Q: A tryptophan sits on a helix at the binding site of this target, a ClbS/DfsB family four-helix bundle protein from Actinomycetota.

The target sequence is MGIPSRQEALAILHEGQEALDSLVEQLSPTDLARPATIGGGDWSAKDLIGHMAFCEEIALVTIEAWLRGERPPIEETFTAGETDEQNAWNQERKQSWSLDRVRGESAATHRQLVAAIEGMTDQEWTSRRPFEGDDAHEDLGTELGDVLGAPDRPFGHAFAHLPDLEAYARSVASR

The starting minibinder is DRYELLIIRFPYKKNGSYFYLVTVRDLDDPDGPVDVAYSDDLDELEEALLEEFGDDPDLREFIREVFEEFEEEELR

How do they meet?

A: That tryptophan, target W89, meets the binder's first strand. Three binder strands cover a surface mixing nonpolar target residues, such as F54, V61 and I74, with charged ones, such as E64 and R111. All structures and outcomes here are computed predictions, untested by experiment.

Q: What happens with K to S at position 13 and L to D at position 21?

A: Binder K13, in a loop, touches target T77 and forms a salt bridge with E82, while binder L21, on strand 2, rests against target V61. Predicted affinity is far lower, so the start remains the working design. The variant has no reliably modelled placement. A carboxylate beside nonpolar V61 is plausibly costly, but either substitution could be responsible.

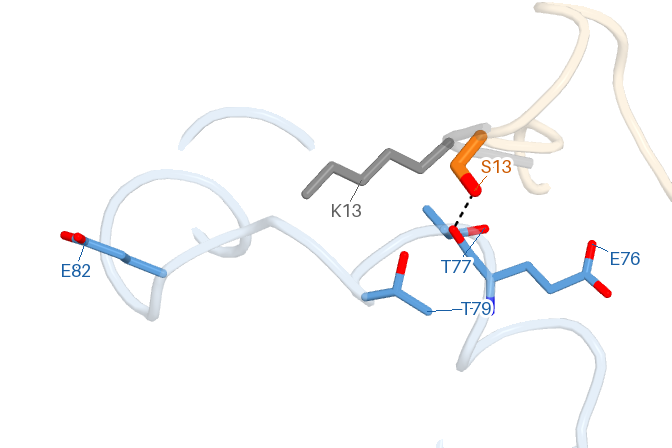
K to S at position 13 near target E76, T77, T79 and E82, with the old side chain gray, the new orange and target residues blue. These views use one predicted model apiece and draw its polar contacts as dashes; only those that persist from model to model count as bonds in the text.

Q: And V to I at position 36?

A: This strand 3 valine lies against target E64. The predicted effect is positive, and the working design adopts I36. Isoleucine touches the same glutamate, and its extra carbon may fit more snugly along that residue's aliphatic stem.

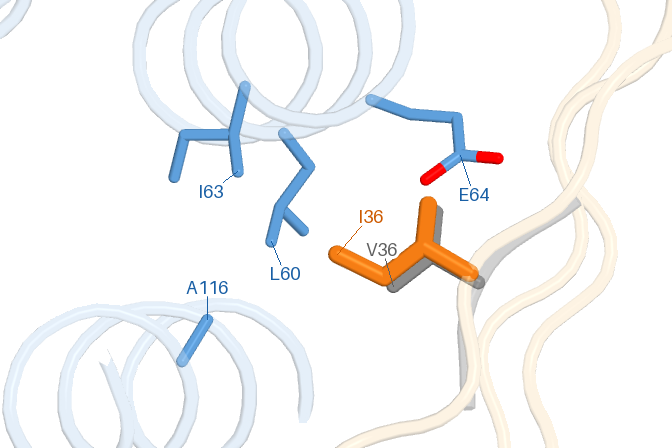
V to I at position 36, with target L60, I63, E64 and A116.

Q: What about Y to I at position 12 with Y to E at position 38?

A: Binder Y12, on strand 1, touches target P73. Binder Y38, on strand 3, covers target V61, E64, A65, R68 and P73, with hydrogen bonds to R68 and E70. The variant underperforms in silico. I12 only grazes target E76 and T77. E38 pairs with target R68 but sits near acidic E64 and E70, so repulsion may contribute, though neither substitution is isolated.

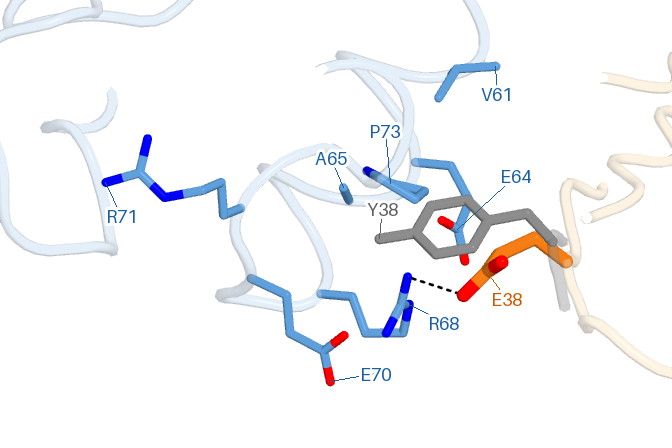
Y to E at position 38, with target E64, R68, E70 and P73.

Q: What does F to R at position 19 do?

A: From strand 2, the phenylalanine sits on target V61, P73 and I74. Arginine is predicted to diminish binding greatly. It keeps only the P73 contact, which suggests that a flexible, charged side chain covers this hydrophobic patch poorly.

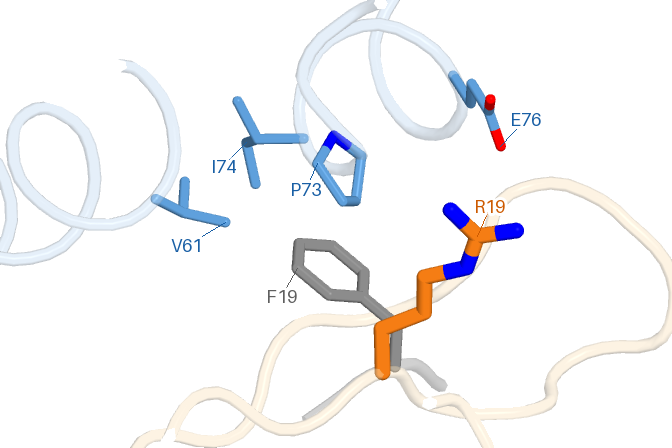
F to R at position 19, with target V61, P73 and I74.

Q: How about E to Q at position 4 plus R to K at position 25?

A: Binder E4, on strand 1, touches target A108, forms a salt bridge with R111 and makes a backbone hydrogen bond to Q112. Binder R25, on strand 2, puts a like charge near R111. Predicted affinity is about unchanged, and neither substitution is kept. Q4 trades the salt bridge for further hydrogen bonding to Q112, while K25 settles against target Q112 and A115. Lost attraction and relieved repulsion may cancel.

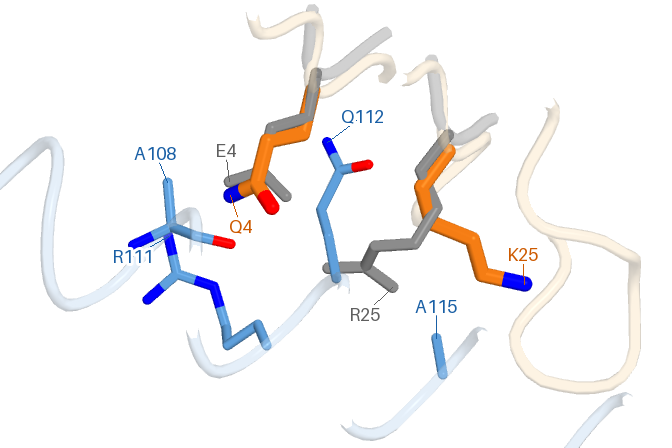
E to Q at position 4 and R to K at position 25, with target A108, R111, Q112 and A115.

Q: And L to V at position 5 with Y to S at position 38?

A: Binder L5, on strand 1, just brushes target Q112, whereas Y38 has its broad contact around target E64 and R68. The predicted effect is neutral, so the working design stands. V5 remains peripheral, and S38 hydrogen-bonds to E64 and R68, perhaps compensating for the missing ring.

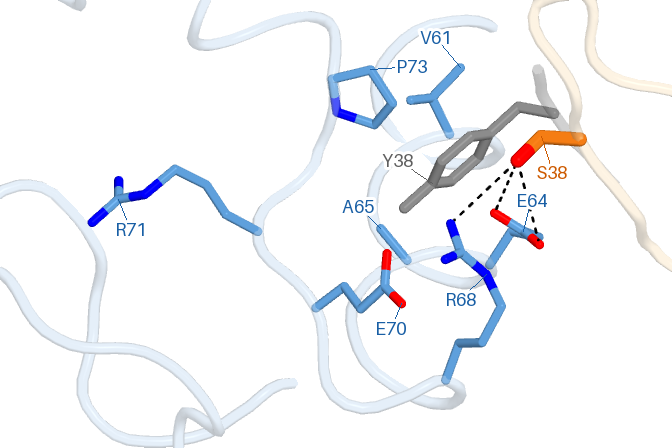
Y to S at position 38, with target E64, R68, E70 and P73.

Q: What comes of A to L at position 37?

A: This strand 3 alanine scarcely reaches target E64. The variant performs about equally in silico and is set aside. Leucine only skims target R68, so its bulk probably buries little additional surface.

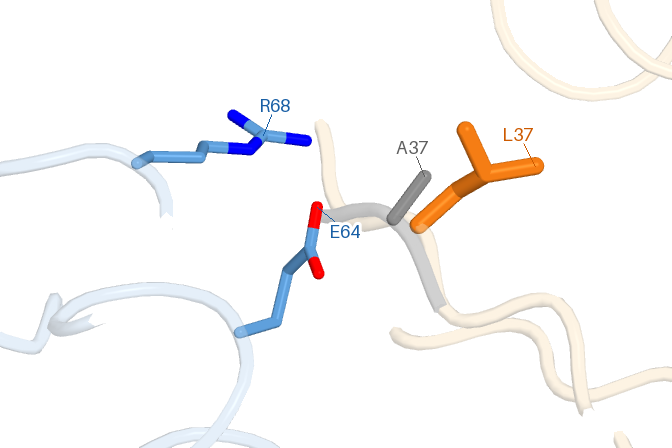
A to L at position 37, with target E64 and R68.

Q: What about E to Q at position 4 alone?

A: Binder E4 still has its salt bridge to target R111. The predicted effect is negative. Glutamine touches target A108 and Q112 and keeps the backbone hydrogen bond, so the missing charge pair is the likely cost. K25 apparently offsets that cost in the paired variant.

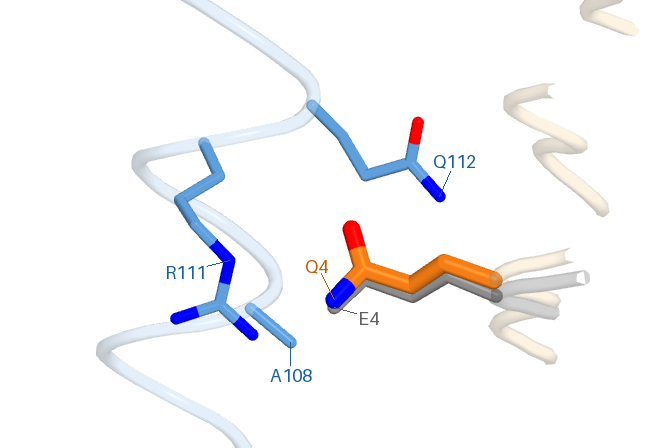
E to Q at position 4, with target A108, R111 and Q112.

Q: And R to L at position 25?

A: The binder's arginine sits close to positively charged target R111. This substitution is predicted to boost binding and joins the working design. Leucine rests against R111, plausibly replacing repulsion with nonpolar contact along the arginine's carbon chain.

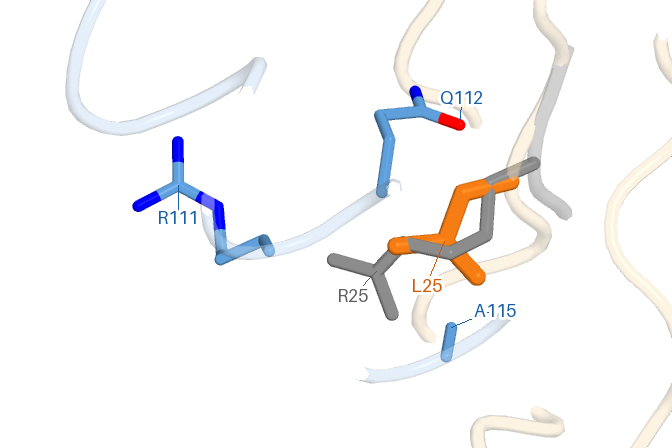
R to L at position 25, with target R111, Q112 and A115.

Q: How do F to W at position 10 and P to R at position 11 fare?

A: Both are on strand 1. Binder F10 nestles among target F54, E57, V61, I74 and W89. Binder P11 touches target T77 and W89, with a backbone hydrogen bond to T77. Predicted affinity is lower. W10 gains target I58 and F78 but loses V61, and R11 hardly engages T77 or W89. Either an oversized ring or the lost contacts at position 11 could explain it.

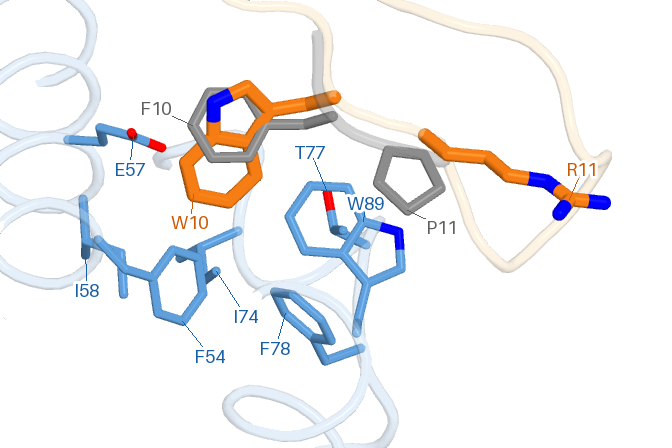
F to W at position 10 and P to R at position 11, with target F54, I58, T77 and W89.

Q: What happens with Y to D at position 12?

A: In the working design, Y12 only brushes target P73, E76 and T77. Predicted binding hardly changes, and tyrosine stays. Aspartate grazes T77, suggesting a peripheral position. Nearby, binder P11 gains target F78, F10 loses target W89, and K13 loses a hydrogen bond to target T79.

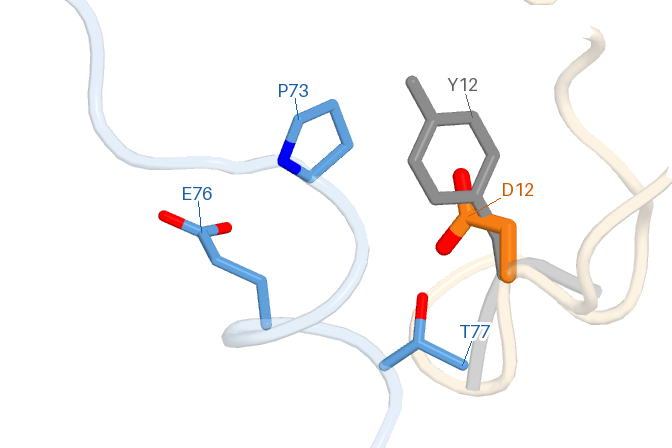
Y to D at position 12, with target P73, E76 and T77.

Q: And K to F at position 13 with V to P at position 34?

A: Both lie in loops. Binder K13 touches target T77 and hydrogen-bonds to T79, while V34 meets target A115 and A116. The variant outperforms the working design in silico and replaces it. F13 lies against target Q86 and W89, and P34 keeps valine's partners. Binder Y12 and L25 gain target P73 and Q112 respectively, while F10 loses W89 and P11 lets go of T77. Aromatic contact with W89 may help, as may a loop stiffened by proline, but the two cannot be separated.

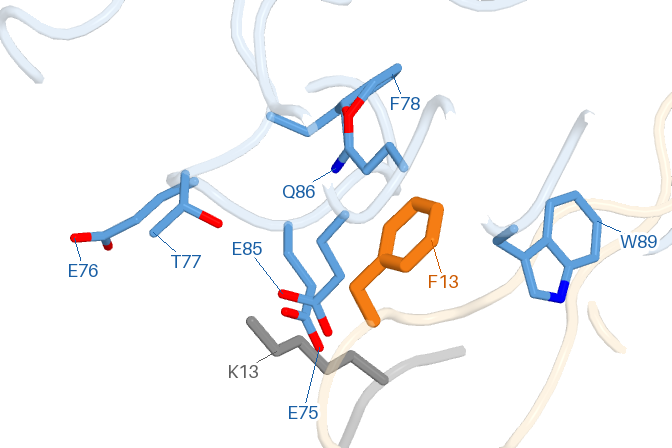
K to F at position 13, with target T77, E85, Q86 and W89.

Q: What about P to Y at position 11 with Y to D at position 12?

A: Binder P11 now touches target W89, and Y12 touches target P73. Predicted affinity is higher, and both substitutions carry forward. Y11 keeps W89 and adds a backbone hydrogen bond to target Q86, D12 makes only glancing contact, and F13 gains target E85. Y11 is the likelier contributor, since D12 alone is neutral, albeit in an earlier working design.

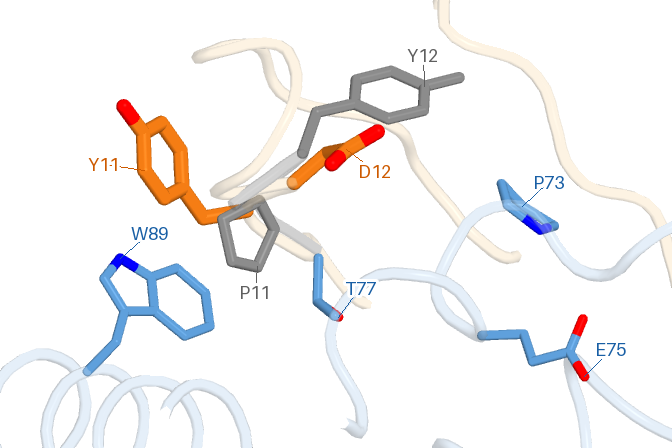
P to Y at position 11 and Y to D at position 12, with target P73, T77 and W89.

Q: What does T to S at position 23 do?

A: This strand 2 threonine leans on target Q112 and hydrogen-bonds to it. The predicted effect is neutral, so threonine remains. Serine loses the packing but still bonds to Q112, now also through backbone, which may suffice.

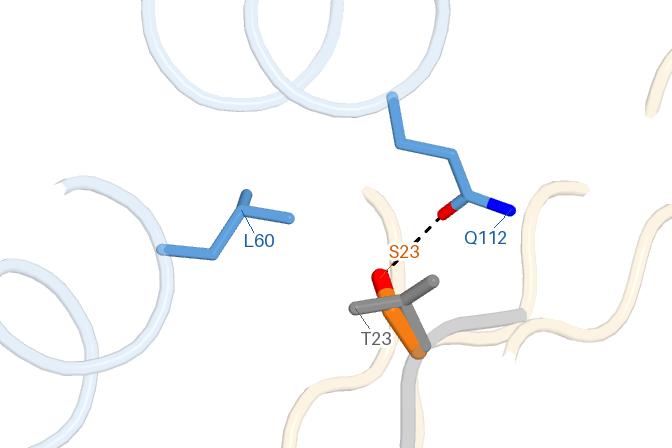
T to S at position 23, with target L60 and Q112.

Q: And V to I at position 24?

A: The valine, also on strand 2, has little contact with target Q112. Predicted affinity is much the same, and the substitution is dropped. Binder P34 picks up Q112, but isoleucine stays marginal, probably leaving its extra carbon unused.

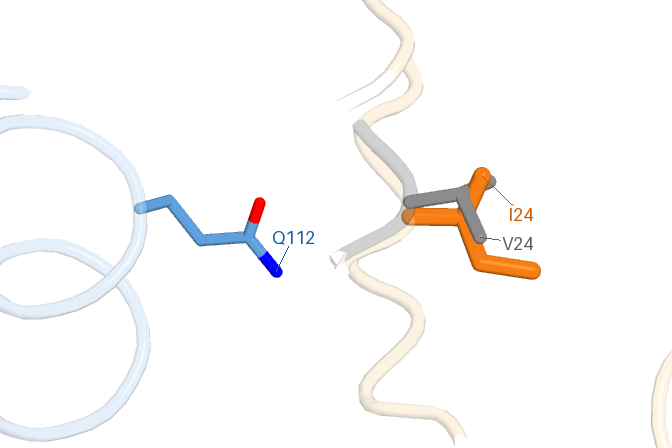
V to I at position 24, with target Q112.

Q: Which design is best overall?

A: It carries Y11, D12, F13, L25, P34 and I36. Its predicted affinity is far higher than the start's, and its interface is modelled with confidence.

Its sequence is DRYELLIIRFYDFKNGSYFYLVTVLDLDDPDGPPDIAYSDDLDELEEALLEEFGDDPDLREFIREVFEEFEEEELR

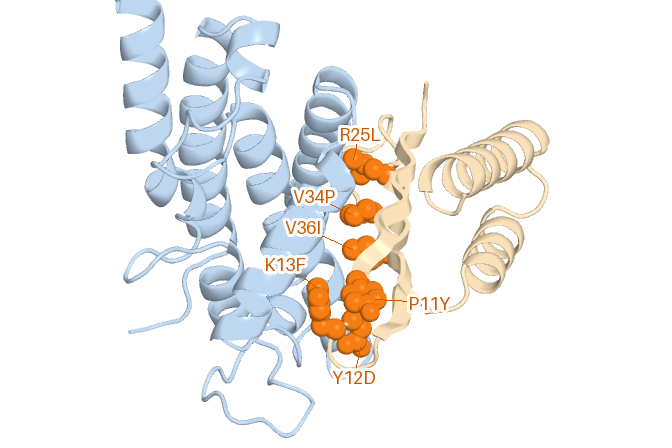
The final complex, with the target pale blue, the binder pale orange and side chains that differ from the start as orange spheres.

Q: What does this target want from a binder?

A: The predictions favor a hydrophobic center, with binder F10, F19 and L21 around target V61, extended by aromatic Y11 and F13 against target W89. Beside target R111, they prefer an acid at binder position 4 and leucine over arginine at 25. Near target E64, they favor isoleucine at 36 and accept tyrosine or serine at 38, while a small hydroxyl side chain at 23 suits target Q112.

They disfavor arginine at 19 and a neutral amide at 4. Acids at 21 or 38, and W10 with R11, also look unfavorable, although that evidence comes only from paired substitutions.